The starting design was a 65-residue minibinder modelled against an ATP/GTP-binding protein from Nocardiopsaceae.

Target: MGGTAVVGFPLWLWIDAEQWQPRSARVSVRGGSASVTAVPREVSWDMGDGSVIACSGPGTVFDPAVHTPGSDSPDCGHVYRLSSKNRPGGRDTVTATVVWDVSWESSAGQGGQLEPMETSTSRSIEVVEVHSVVVEG

Starting design: SFKIPQKKLLKRLVKAAKAILALLLGAEDLNDDYTVEVDGVKGFVANNNDDDDDFFDADGFFADD

The predicted pose of the binder on its target:
């Protein structure tokens, strides 16, 4: 899955559901503890073609047993309009950035909000045109 | 498919929790041994020697592919 998308065809954007869940850490010493919890709020997809797609959830996994090829994602998608051939290496760089809302709580019942956190990952995707008039490869 | 970097997020949560605890108890109290839990699962007892490295390196729980 080095990633290939087709010009003009809806691309479904998703994060594994396992990774779209609250995460927490607690540190304890003899005198008390503090917990911090991050809850995913939004993912921003920089598609490398000048588009940035903001989704409020992890997206929907495309499943060919249930979804029609070529259909739009119900909640998080993108359509490339140009191939990636003119990009460095012939590929667009796609960056997903998750924004996490962060809160804390102490063993003494204190708590509050912290600045949101962001996590990002990038992958290259090749964006190709498909020529339907070509018979045989 | 995209994998969100879980290890980096969790390290930041642990650092934030340590910082909060230091503010509430005083920095001297964090020189004691402390325990870390991630998502409710106990990790390792950590010292304030070299900070976060032992927790994440010793726990295959956070290993990347």
């Amino acid at each position: 899955m080095g990633g290939t998308a087709v010009v003009g065809f809806p691309l479904w954007l998703w994060i594994d559901a396992e990774q779209w869940q609250p995460r927490s850490a607690r540190v304890s010493v003899r005198g008390g503890s503090a917990s911090v919890t991050a809850v995913p709020r939004e993912v921003s997809w920089d598609m490398g073609d000048g588009s940035v797609i903001a989704c409020s959830g992890p997206g929907t996994v495309f499943d060919p047993a249930v979804h029609t090829p070529g259909s739009d994602s119900p909640d998080c998608g993108h359509v490339y309009r140009l191939s990636s051939k003119n990009r460095p290496g012939g590929r667009d760089t796609v960056t997903a950035t998750v924004v996490w809302d962060v809160s804390w709580e102490s063993s003494a019942g204190q708590g509050g909000q912290l600045e949101p956190m962001e996590t990002s990952t990038s992958r290259s995707i090749e964006v190709v045109e498909v020529h339907s008039v070509v018979v045989e490869g | 498919s995209f994998k969100i970097p879980q290890k980096k997020l969790l390290k930041r949560l642990v650092k934030a929790a340590k910082a909060i605890l230091a503010l509430l108890l005083g920095a001297e109290d964090l020189n004691d041994d402390y325990t870390v839990e991630v998502d409710g699962v106990k990790g390792f007892v950590a010292n304030n020697n070299d900070d976060d490295d032992d927790f994440f390196d010793a726990d295959g729980f956070f290993a990347d592919d």

The binder's N-terminal loop lay across the target's sheet, with F2 tucked against the target's W45, V94 and A96. Its first helix laid L9, L13, A17, I20 and L21 along a largely nonpolar surface. Binder residues T35, E37 and D39 paired backbone to backbone with the target strand spanning S24 to S28.

Every structure and binding change here came from computation, not experiment. Each mutant was built on the best design so far and compared with it, and its edits were kept only if predicted binding improved.

## Positions 17 and 25

Binding after A17→F/L25→D was predicted to deteriorate sharply. In the first helix, A17 had rested against the target's V27, and L25 against its G31. The mutant could not be placed with confidence, so its contacts were unknown. A ring may have crowded alanine's small space, or aspartate may have been a poor substitute for a nonpolar contact.

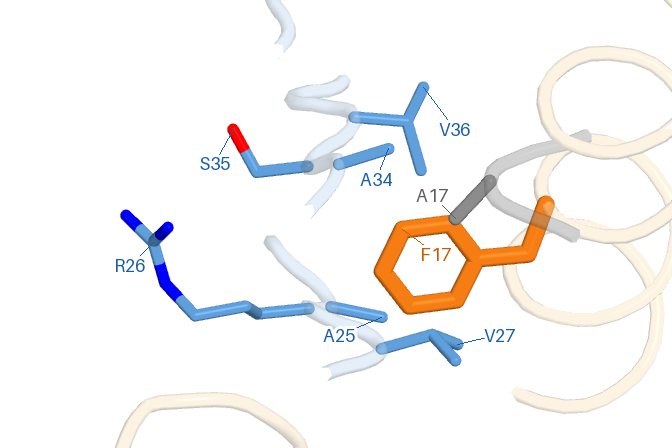
A17→F near the target's A25, V27 and V36, with the old side chain gray, the new one orange and target residues blue. Throughout, dashed lines are the polar contacts of just the one model drawn; only those that persist from model to model count as bonds in the text.

## Positions 16 and 21

Under A16→R/L21→A, predicted binding was preserved. R16 kept alanine's contact with the target's V36 and also reached its L114. A21 gave up most of leucine's grip on the target's V27, V29, S33 and A34, but binder L25 shifted onto V29 and S33, perhaps compensating.

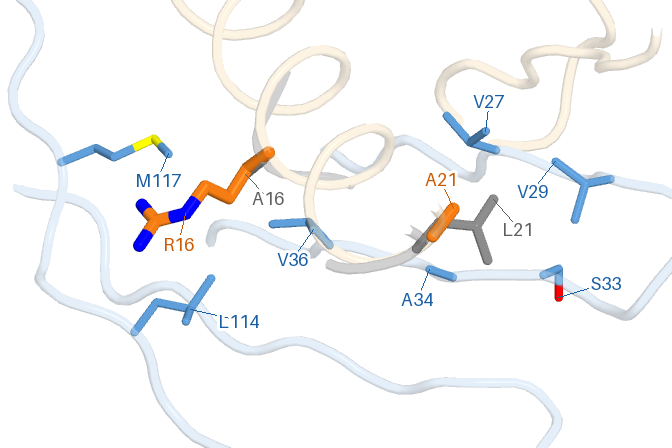
A16→R/L21→A among the target's V27, V29, A34, V36 and L114.

## Positions 1 and 35

For S1→F/T35→Y, the prediction was weaker binding. F1 settled against the target's W14, which serine had only grazed, and Y35 kept the backbone pairing with the target's S28. The N-terminal loop gained some contacts and lost others, leaving no clear explanation.

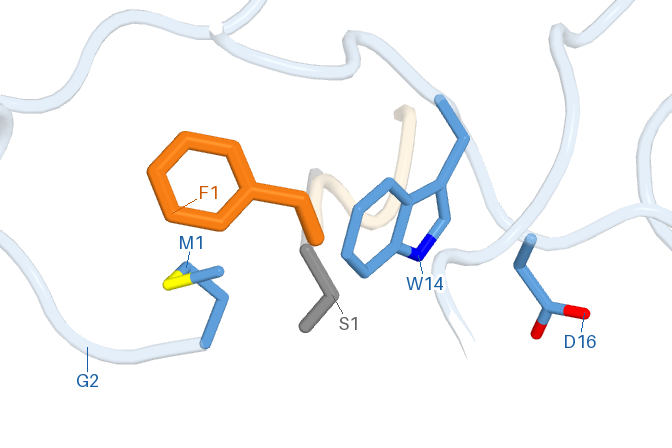
S1→F beside the target's W14 and D16.

## Positions 9 and 10

Modelled binding fell steeply after L9→K/L10→K. In the first helix, L9 had nestled among the target's R23, A38, W100, M117 and T119, with L10 also against R23. Neither lysine held on to R23, and K9 lost A38 too. Putting positive charges beside an arginine and a greasy patch was probably costly.

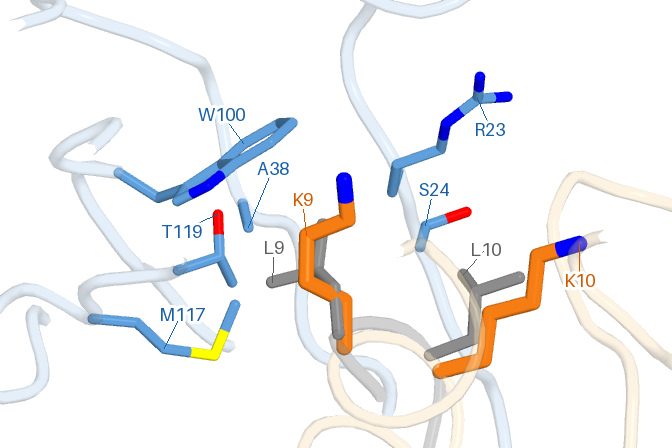
L9→K/L10→K near the target's R23, A38, W100 and M117.

## Position 29

With D29→R, binding was predicted to improve. In the second helix, aspartate had only brushed the target's V29, whereas arginine donated a hydrogen bond to the backbone of the target's R30. Its reach probably mattered more than its charge, since R30 is also positive. This mutant became the best design so far.

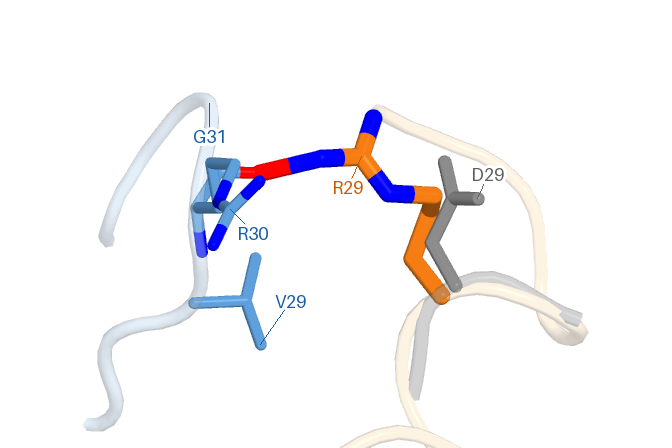
D29→R beside the target's V29, R30 and G31.

## Positions 21 and 37

L21→Y/E37→D brought a large drop in predicted binding. Compared with leucine, Y21 lost the target's V27 and gained its G32. On the binder's strand, D37 kept the backbone pairing and salt bridge with the target's R26, but no longer lay snugly against it. The bulky ring, the shorter acid or both could have been responsible.

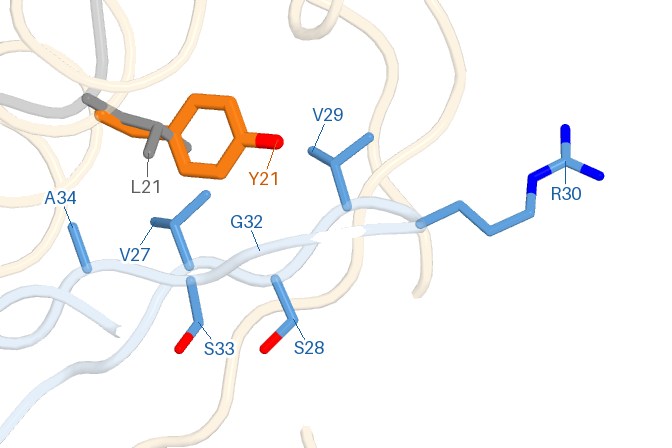
L21→Y among the target's V27, V29, G32, S33 and A34.

## Position 39

Predicted binding remained comparable after D39→Q. This loop residue lost its salt bridge with the target's R23, but kept its hydrogen bonds to the target's S24 and added one to the backbone of P22. The charge seemed dispensable, at least with that extra bond available.

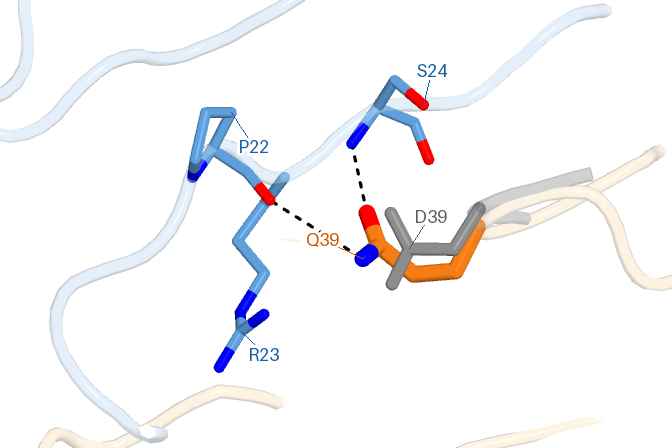
D39→Q beside the target's P22, R23 and S24.

## Positions 3 and 10

Under K3→V/L10→F, modelled binding was about the same. V3 largely let go of the target's Q19, while F10 leaned on the target's R23 as leucine had. A nonpolar ring apparently served just as well there.

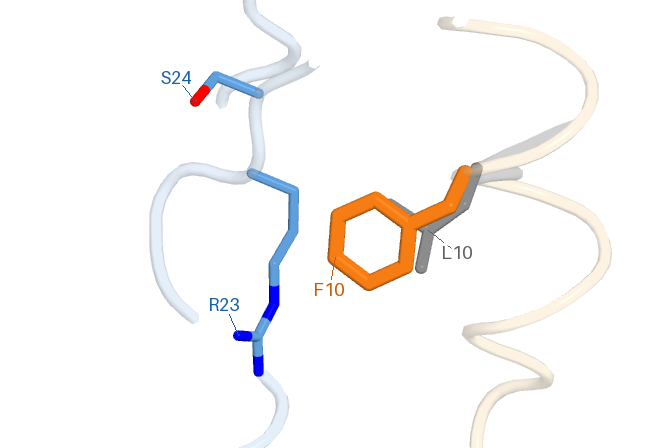
L10→F next to the target's R23 and S24.

## Position 3

For K3→R, the prediction was little change in binding. Arginine only skimmed the target's D16, Q19 and T121. As with valine, loosening lysine's contact with Q19 seemed to cost little.

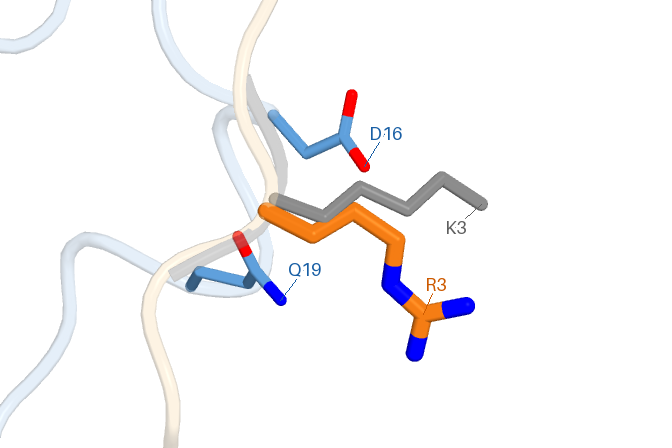
K3→R near the target's D16 and Q19.

## Positions 2 and 21

Binding after F2→W/L21→A was predicted to improve. W2 kept phenylalanine's nonpolar contacts, including the target's W45, V94 and A96, and added its I15. The backbone pairing at this position moved from the target's W14 to D16, and binder K3 formed a salt bridge with D16. A21 again made only faint contact.

The larger ring plausibly filled its site better, though neither edit was tried alone. Both joined R29 in the best design so far.

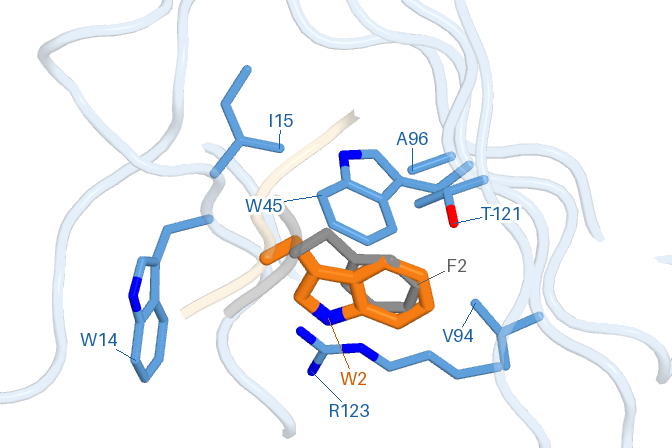
F2→W among the target's I15, W45, V94, A96 and R123.

## Positions 18 and 39

With K18→I/D39→N, predicted binding was impaired. I18 still touched the target's V27 from the first helix. N39 kept the hydrogen bonds to the target's S24 but lost the salt bridge with R23. Glutamine had lost that bridge without a predicted penalty, so charge alone was an unlikely explanation. Asparagine lacked glutamine's bond to the target's P22, but I18 could also have been the cause.

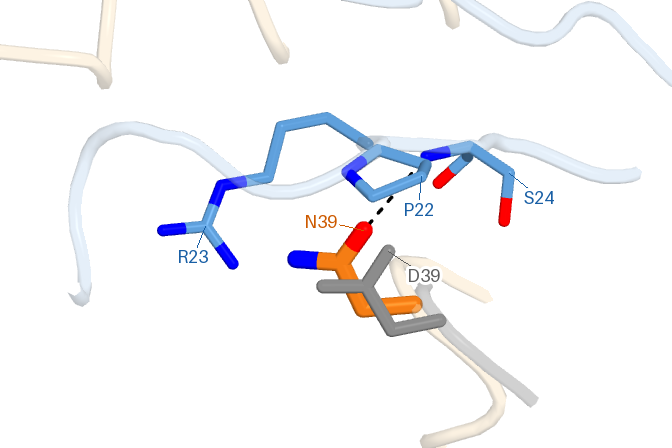
D39→N beside the target's P22, R23 and S24.

## Positions 29 and 34

R29→L/Y34→W weakened binding in the model. Leucine could not make arginine's hydrogen bond to the backbone of the target's R30, and scarcely reached the target's V29. W34 covered the target's V27 and V29 as tyrosine had. The lost bond was the likelier cause, consistent with the earlier gain from arginine.

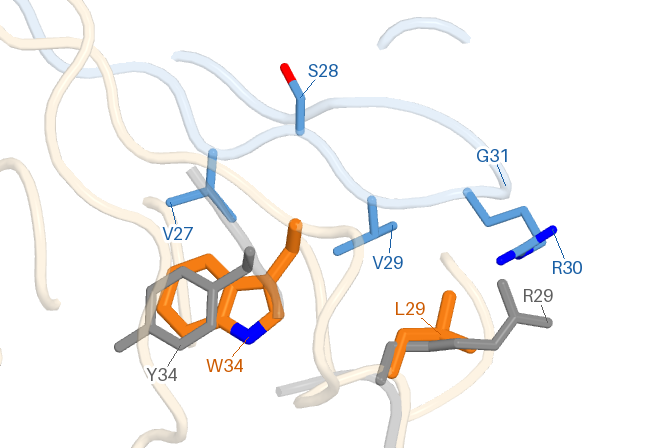
R29→L/Y34→W near the target's V27, V29 and R30.

## Positions 25 and 32

Computed binding improved after L25→F/D32→E. F25 retained leucine's contacts with the target's V29, G32 and S33 and extended to its G31. Glycines leave backbone exposed, which can suit a flat ring. In the binder's loop, E32 kept aspartate's salt bridge with the target's R30. The credit could not be divided, and both edits entered the best design so far.

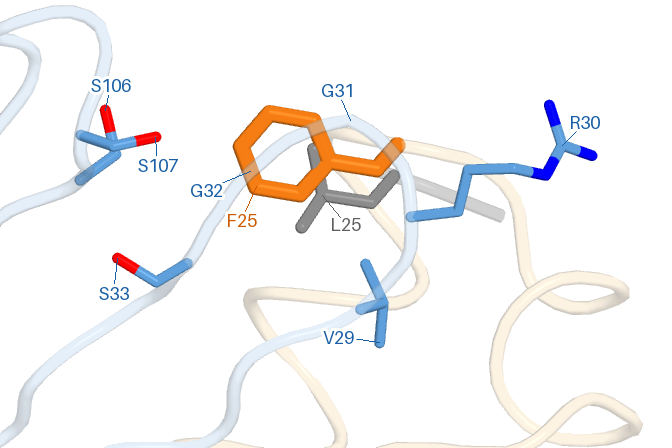
L25→F against the target's V29, G31, G32 and S33.

## Positions 10 and 53

Under L10→I/D53→E, predicted binding was maintained. Isoleucine rested on the target's R23, as leucine and phenylalanine had. Position 53, in the third helix, made no lasting contact with the target as either acid.

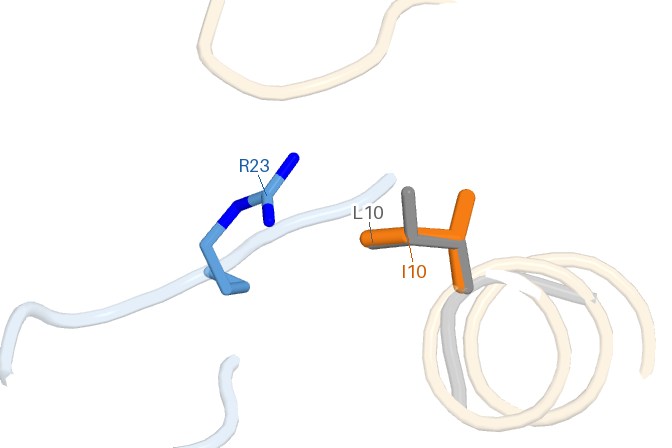
L10→I next to the target's R23.

## Positions 24 and 53

For L24→Q/D53→E, the model showed essentially unchanged binding. In the first helix, Q24 kept leucine's contacts with the target's W104 and Q110 and added a hydrogen bond to its S106. That bond may merely have offset the cost of taking a polar group out of water. E53 again stayed clear of the target.

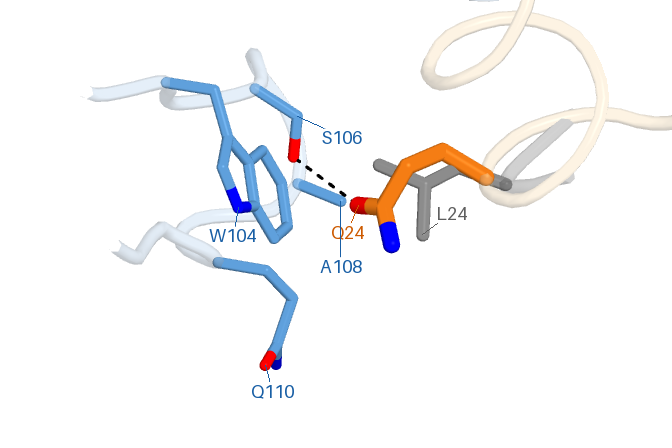
L24→Q among the target's W104, S106 and Q110.

## Position 20

Binding after I20→R was predicted to stay comparable. Arginine lay against the target's A34 and W104, as isoleucine had. Its hydrocarbon stem could probably supply similar packing while leaving the charged tip in water.

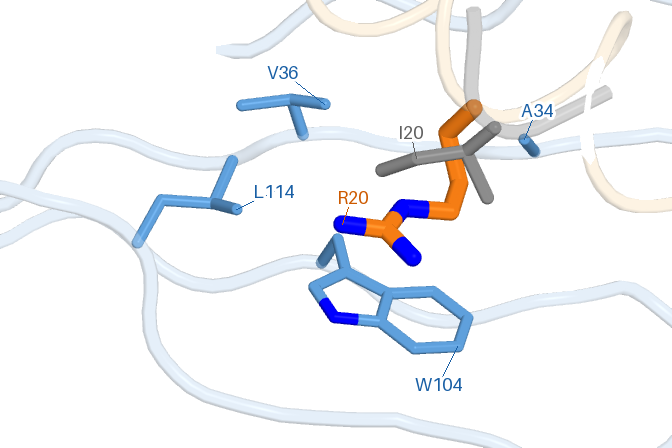
I20→R near the target's A34, V36, W104 and L114.

## Position 1

With S1→G, predicted binding held steady. Serine had touched the target's W14 and made a backbone hydrogen bond to its R123. Glycine bonded to the target's D16 instead, and binder W2 gained a backbone pairing with W14. The terminus seemed able to trade one arrangement for another.

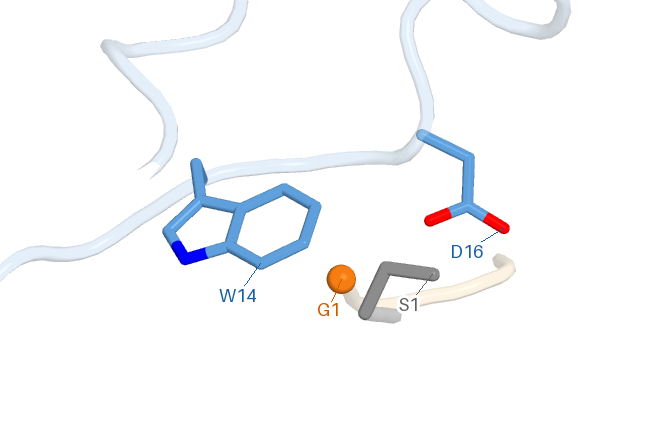
S1→G beside the target's W14 and D16.

## What the target wants

The best design overall carried F2→W/L21→A/L25→F/D29→R/D32→E. It was predicted to bind far better than the start, with a confidently modelled interface.

Final design: SWKIPQKKLLKRLVKAAKAIAALLFGAERLNEDYTVEVDGVKGFVANNNDDDDDFFDADGFFADD

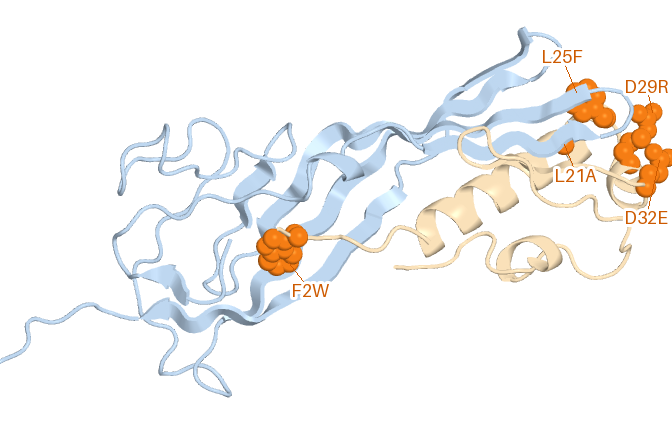
The final complex, with the target pale blue, the binder pale orange and side chains that differ from the start as orange spheres.

The predictions favored an aromatic residue at each end of the interface: binder W2 against the target's W45, V94 and A96, and F25 over its V29 to S33 turn. Each arrived with a second edit. The cleanest evidence was for arginine at binder position 29, reaching the backbone of the target's R30.

Between those ends, the models favored keeping the first helix nonpolar at L9 and L13, with leucine, isoleucine or phenylalanine at 10 and small residues at 17 and 21. They retained the strand pairing through T35, E37 and D39, with glutamates at 32 and 37 meeting the target's R30 and R26. Binder positions 3, 16, 20, 24 and 53 accepted substitutions, and 39 accepted glutamine.

The predictions most strongly disfavored lysines at 9 and 10, phenylalanine at 17 with aspartate at 25, and tyrosine at 21 with aspartate at 37. Those warnings apply to the pairs, since none of these edits was tried alone.